Designing a nanobody against a bacterial DUF4325 domain-containing protein

The target is a bacterial DUF4325 domain-containing protein: MDIQLNKLIGDRCITAEQGQKLLAEIEPRLLAGENVTIDLTGIKTLLSLFLNNAIGPLFKHFDREQLDRLLSYANPSDSQRLTLDLILKNAEAYHRNPATKKAVDDTLARILEEMNI

The starting binder is a nanobody, numbered sequentially along its chain: QVQLVESGGGLVQAGGSLRLSCAVSGRTYDDYRTGWFRQAPGKEREFVATINLDGDSILYADSVKGRFTISRDTAKNMVFLQMNSLKIEDTALYYCAVLTVHFGFSGELEVRIDYWGQGTQVTVSS

Predicted starting complex, target first:
Amino acid sequence: MDIQLNKLIGDRCITAEQGQKLLAEIEPRLLAGENVTIDLTGIKTLLSLFLNNAIGPLFKHFDREQLDRLLSYANPSDSQRLTLDLILKNAEAYHRNPATKKAVDDTLARILEEMNI
Amino acid sequence: QVQLVESGGGLVQAGGSLRLSCAVSGRTYDDYRTGWFRQAPGKEREFVATINLDGDSILYADSVKGRFTISRDTAKNMVFLQMNSLKIEDTALYYCAVLTVHFGFSGELEVRIDYWGQGTQVTVSS
Repeated sequence: MDIQLNKLIGDRCITAEQGQKLLAEIEPRLLAGENVTIDLTGIKTLLSLFLNNAIGPLFKHFDREQLDRLLSYANPSDSQRLTLDLILKNAEAYHRNPATKKAVDDTLARILEEMNI
Repeated sequence: QVQLVESGGGLVQAGGSLRLSCAVSGRTYDDYRTGWFRQAPGKEREFVATINLDGDSILYADSVKGRFTISRDTAKNMVFLQMNSLKIEDTALYYCAVLTVHFGFSGELEVRIDYWGQGTQVTVSS
């Protein structure tokens, strides 16, 4: 399955809701063992919030090797590739490493305690 | 769009208990966190508790640890706050919220509050 991200989302991939829209398109196919390619042609903005919601949750079902085999990215810029690699690394560590998950959750608690809203 | 409706607030004596409920409606396949925040008169809104969709990440403010319990019923799209051993300083307007947590480019955590409920009043009397 080939997904034209610009057509599905638009040229600015920014929000959690946009990320969840992409996840809804790809997750069922990946769970069925289908190969998916996300084409980044025409994407001008690719934020970590979007990617954390589009790709991060896949680590609940897949390890990195499985995900790399089934899911690929076409036409990323160099900066988009670096962003993708960092997000994948952090999401893998959070979902698959209990010590990392605890450290992250502890940090989240401190951030929330210090927020005044 | 997501909508949040809180209920279960009221007047209770110090040492008593209340159970708050938050009905979440809208999109259902979100990997999001739901949380409780509170605002006492003349103060800023502060964090109380949060739970993720799977229920395997639950966090509390230090001021409520051991007294409050957050839980969820995913089938009913409900989140709950069981408040025990209530104190006068727990008096506040309690808000349910949906929040997103993500890693930034340098690996830092970023938190965004996406939706707020209207709030439910909890008043603790001596």

None of these binders has been made or assayed, so all structures and outcomes are predictions.

Round 1. How does D31G, in the binder's CDR1, compare with the starting design?

Result: It scores above the start and becomes the current lead. Asp31 lay against target Pro57 and formed a salt bridge with target Lys60. Glycine gives up both contacts, but binder Asp30 takes them over. The flexible glycine may let the loop present this neighbouring acid more comfortably.

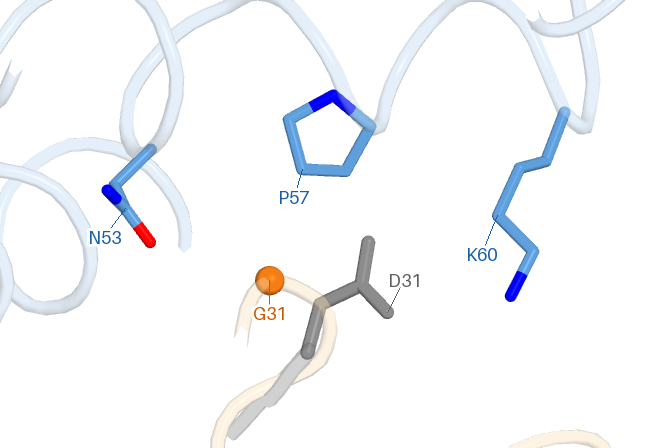
D31G beside target Asn53, Pro57 and Lys60, with the old side chain gray, the new one orange and target residues blue. Here and below, any dashes link polar atoms that lie close in one sampled model; the discussion ignores those that don't recur across predictions.

Round 2. What does R112N do in CDR3?

Result: The variant scores about level with the current lead and is not kept. Arginine and asparagine both only graze target Leu49, so the positive charge seems to matter little here.

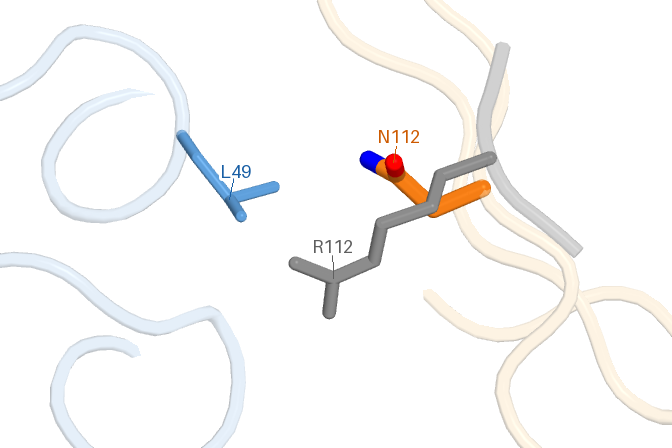
R112N near target Leu49.

Round 3. What follows from Y29N + T50S + T100P, one mutation in each CDR?

Result: This set scores below the current lead and is dropped. Tyr29 rested against target Glu17 and Gln20, whereas Asn29 hydrogen-bonds to Gln20 but leaves Glu17. Binder position 50 stays peripheral, and Pro100 meets target Ala16. Losing the aromatic surface or stiffening CDR3 could outweigh the new contacts.

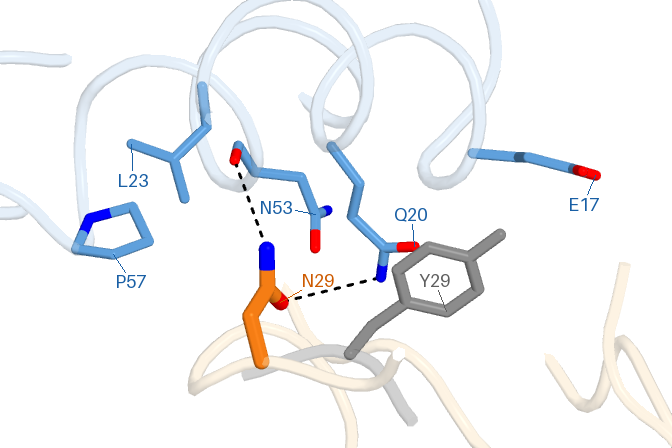
Y29N with target Glu17, Gln20, Leu23, Asn53 and Pro57.

Round 4. How does R33K + D54G, spanning CDR1 and CDR2, fare?

Result: The pair scores below the current lead, which stays. Lys33 lies against target Leu108 as arginine did, but Gly54 cannot replace the salt bridge from Asp54 to target Lys60. Binder Asp30 also slips off target Pro57. The missing charge pair is a plausible cause, though neither mutation is tried alone.

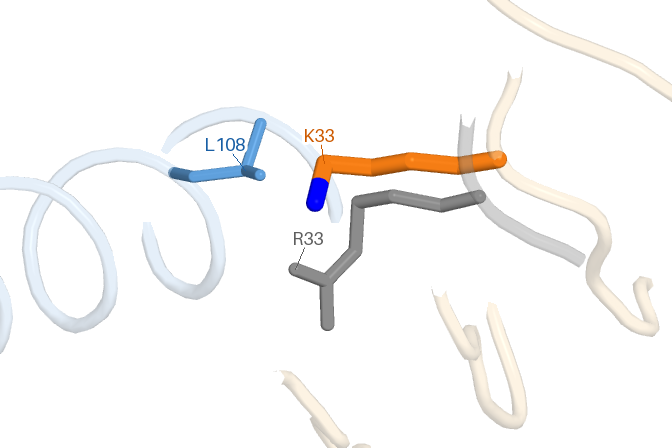
R33K beside target Leu108.

Round 5. What happens with D30P + D56Y + F103L, across all three CDRs?

Result: It scores far below the current lead and is discarded. Phe103 nestled against target Asn90, Tyr94 and Val104, its backbone hydrogen-bonded to target Ser48 and Asn52. Leucine retains almost none of this. Pro30 also forfeits the bridge to target Lys60, while Tyr56 preserves a backbone bond to target Lys101. The phenyl ring may anchor CDR3, but its share of the loss is uncertain.

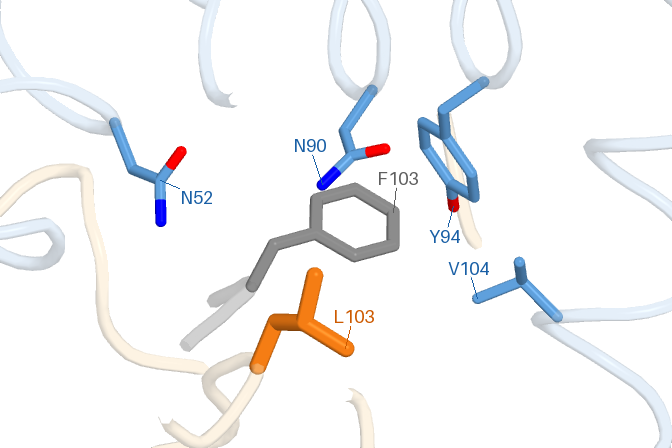
F103L among target Asn52, Asn90, Tyr94 and Val104.

Round 6. Where does D30I + G31L + S57F, in CDR1 and CDR2, land?

Result: The design scores far below the current lead and is set aside. It has no reliably predicted placement, so its contacts are unknown. Hydrophobic side chains cannot reproduce the Asp30 salt bridge to target Lys60 or the Ser57 hydrogen bond to target Asp105, and their bulk may suit these polar patches poorly.

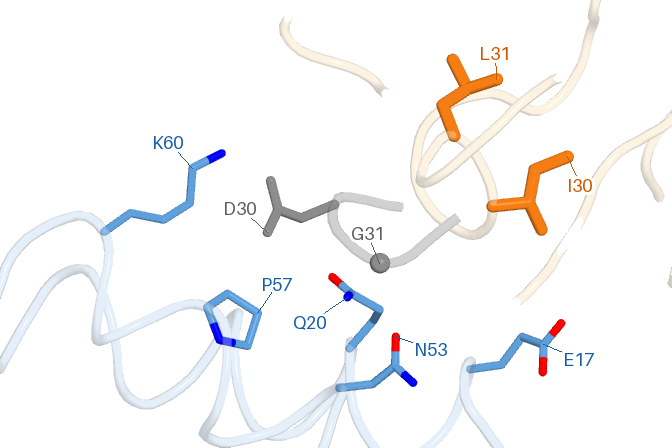
D30I + G31L overlaid on the earlier design's pose, near target Glu17, Gln20, Asn53, Pro57 and Lys60.

Round 7. What is the effect of V111I + Y115F in CDR3?

Result: The two designs score roughly alike, so the current lead remains. Binder Val111 touched target Ile111, and the larger isoleucine also reaches target Leu108 and Leu112. Phe115 loses a faint contact with target Glu17. The extra hydrophobic contact brings no evident net benefit.

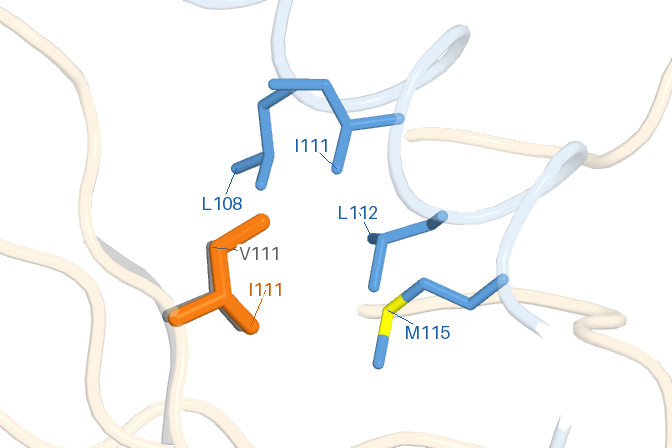
V111I against target Leu108, Ile111, Leu112 and Met115.

Round 8. How does D30S + F105E + S106T, in CDR1 and CDR3, compare?

Result: It scores above the current lead and replaces it. Phe105 lay against target Leu47, Ser48 and Thr83, whereas Glu105 hydrogen-bonds to both the backbone and side chain of Ser48. Thr106 just brushes target Leu86, and Ser30 surrenders the bridge to target Lys60. The carboxylate's new bonds may more than repay that loss, although no mutation is isolated.

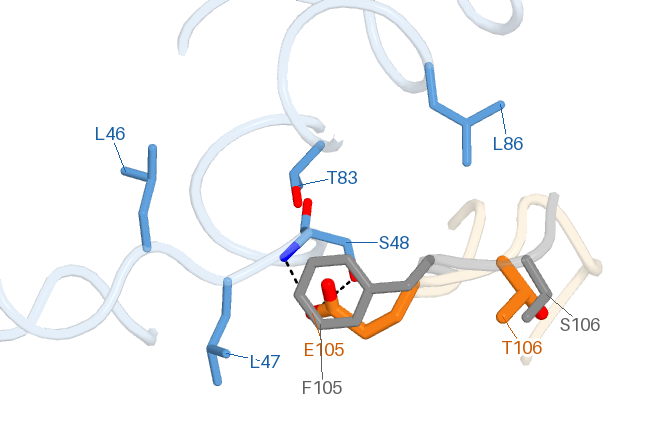
F105E + S106T with target Leu46, Leu47, Ser48, Thr83 and Leu86.

Round 9. What comes of the aromatic exchanges Y29F + F103Y?

Result: Together they score far below the current lead and are rejected. Phe29 still meets target Gln20 and adds Glu17. Tyr103, however, loses the backbone bonds to target Ser48 and Asn52 and the fit against target Tyr94 and Val104. Binder Glu105 also loosens from Ser48. The site around position 103 may lack room for a hydroxyl.

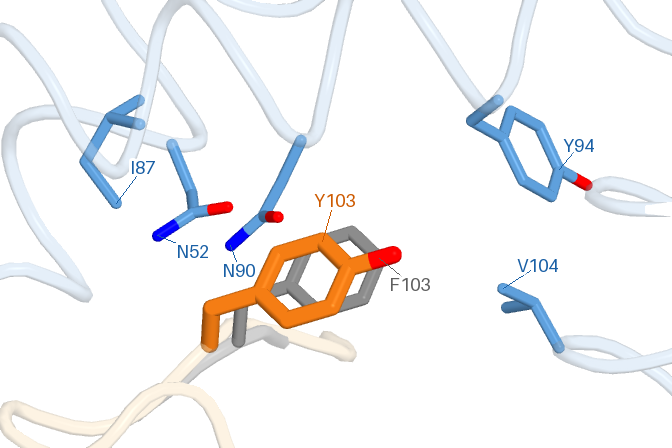
F103Y among target Asn52, Ile87, Asn90, Tyr94 and Val104.

Round 10. What about Y29F + S57A, in CDR1 and CDR2?

Result: This pairing scores below the current lead and is not adopted. Phe29 behaves as before, while Ala57 lacks the hydroxyl that bonded to target Asp105. Binder Arg33 now pairs with that aspartate and leaves target Leu108. The lost bond may be responsible, but a cost from Y29F remains possible.

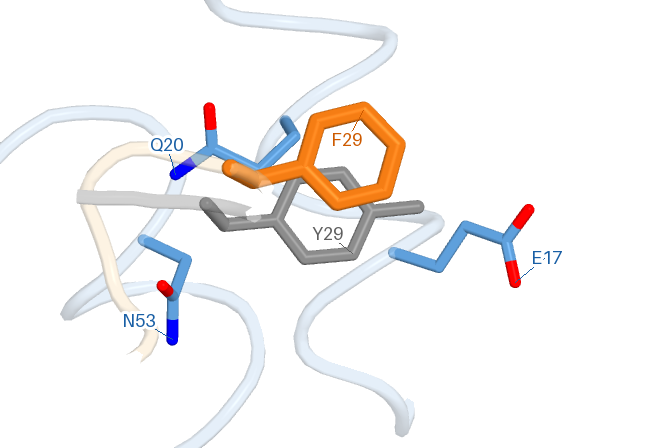
Y29F near target Glu17, Gln20 and Asn53.

Round 11. How does CDR3 respond to V101L + L109M?

Result: The variant scores far below the current lead, which is retained. Val101 contacted target Leu108, and Leu109 fitted along target Val104, Thr107, Leu108 and Ile111. No dependable arrangement emerges for the variant, so one can only suspect that this helical face is sensitive to side-chain shape.

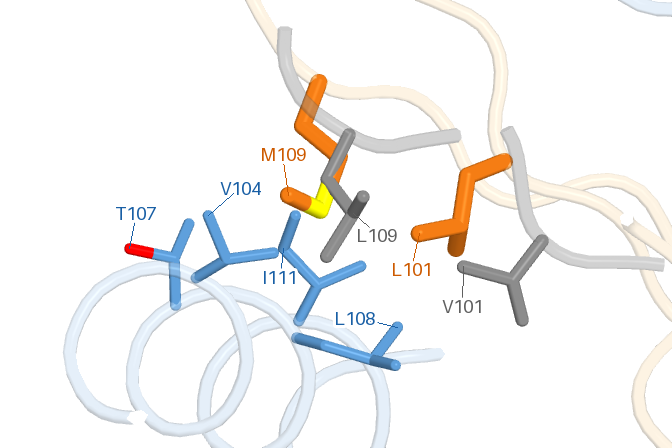
V101L + L109M with target Val104, Thr107, Leu108 and Ile111.

Round 12. What does S57P + I113V, in CDR2 and CDR3, yield?

Result: It scores below the current lead and goes no further. Pro57 touches target Asp105 but cannot donate serine's hydrogen bond, and binder Asp56 trades its backbone bond to target Lys101 for a salt bridge. The shorter Val113 draws back from target Met115. Distortion of CDR2 by proline is one reasonable explanation.

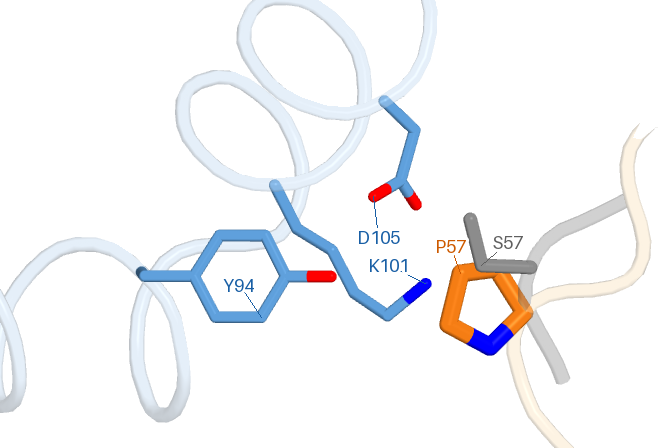
S57P beside target Tyr94, Lys101 and Asp105.

Round 13. Where does T100S + F103Y, within CDR3, stand?

Result: The combination scores far below the current lead and is abandoned. Ser100 loses only a glancing contact with target Leu49. Tyr103 again loses its backbone bonds, and binder Glu105 no longer bonds to target Ser48. Similar damage alongside two different partner mutations points toward F103Y.

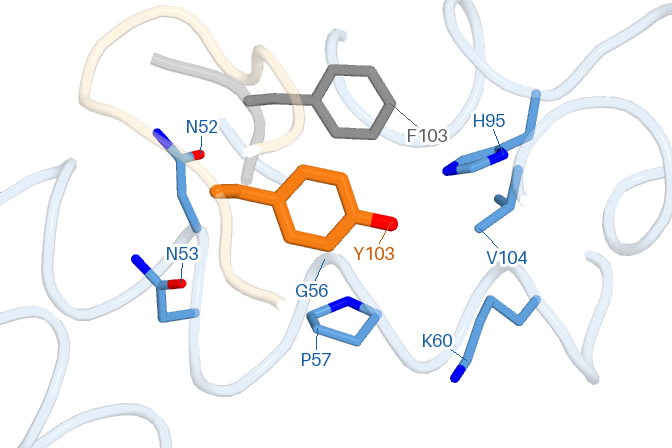
F103Y with nearby target residues including Asn52, Asn53, His95 and Val104.

Round 14. How does G31S + I58L + R112N, touching each CDR, perform?

Result: Scoring above the current lead, it takes over. Gly31 only skimmed target Asn53, whereas Ser31 hydrogen-bonds to that amide through both backbone and side chain. Leu58 and Asn112 make no lasting target contact. Since R112N alone changed little, the serine is the likeliest contributor, though I58L could act indirectly.

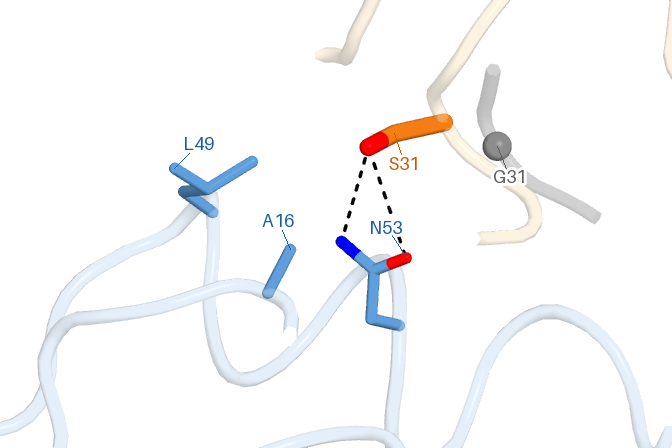
G31S near target Ala16, Leu49 and Asn53.

Round 15. What happens with S30D + I113V, in CDR1 and CDR3?

Result: This design scores above the current lead and is carried forward. Asp30 gives up serine's side-chain bond to target Asn53 but keeps the backbone bond, and it regains target Pro57 and the Lys60 salt bridge. Val113 loosens contact with target Met115 and Ile117. The restored charge pair probably drives the gain, and valine appears tolerable.

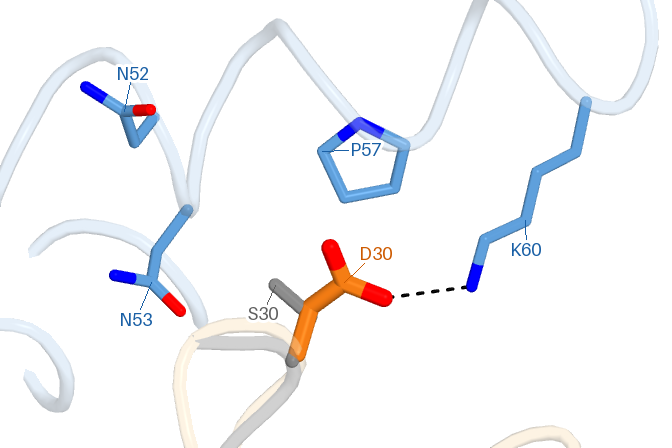
S30D with target Asn52, Asn53, Pro57 and Lys60.

Round 16. What does T28L + Y32H do in CDR1?

Result: The pair scores above the current lead and is kept. Neither position holds a steady target contact before or after, so the contacts do not explain the gain.

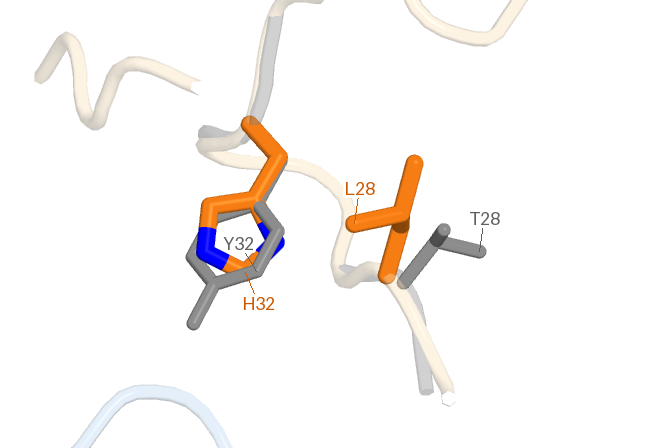
T28L + Y32H, with no target residue close enough to draw.

The best design overall comes from round 16 and scores far above the start. It carries T28L + D31S + Y32H + I58L + F105E + S106T + R112N + I113V, and its interface is confidently predicted.

Final sequence: QVQLVESGGGLVQAGGSLRLSCAVSGRLYDSHRTGWFRQAPGKEREFVATINLDGDSLLYADSVKGRFTISRDTAKNMVFLQMNSLKIEDTALYYCAVLTVHFGETGELEVNVDYWGQGTQVTVSS

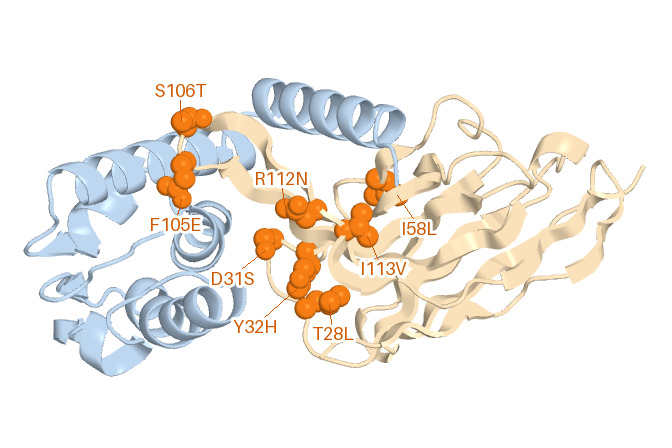
The final complex, with the target pale blue, the binder pale orange and side chains that differ from the start as orange spheres.

The predictions favor a binder whose CDR3 sets Phe103 against target Asn90, Tyr94 and Val104, flanked by His102 and a hydrogen-bond acceptor, Glu105, at target Ser48. Aliphatic Val101, Leu109 and Val111 cover the helix around target Leu108. Framework Phe37, Phe47 and Trp116 meet target Leu112 and Ile117, although these were never varied.

In the other loops, they favor matched polar groups: acids at binder positions 30 and 54 for target Lys60, and serines at 31 and 57 for target Asn53 and Asp105. Binder Tyr29 supplies an aromatic surface for target Gln20.

Judging from mutations made in combination, the predictions argue against leucine or tyrosine at binder position 103, reshaping 101 and 109 together, removing the acid at 54 or the hydroxyl at 57, and filling 30, 31 and 57 with bulky hydrophobic residues.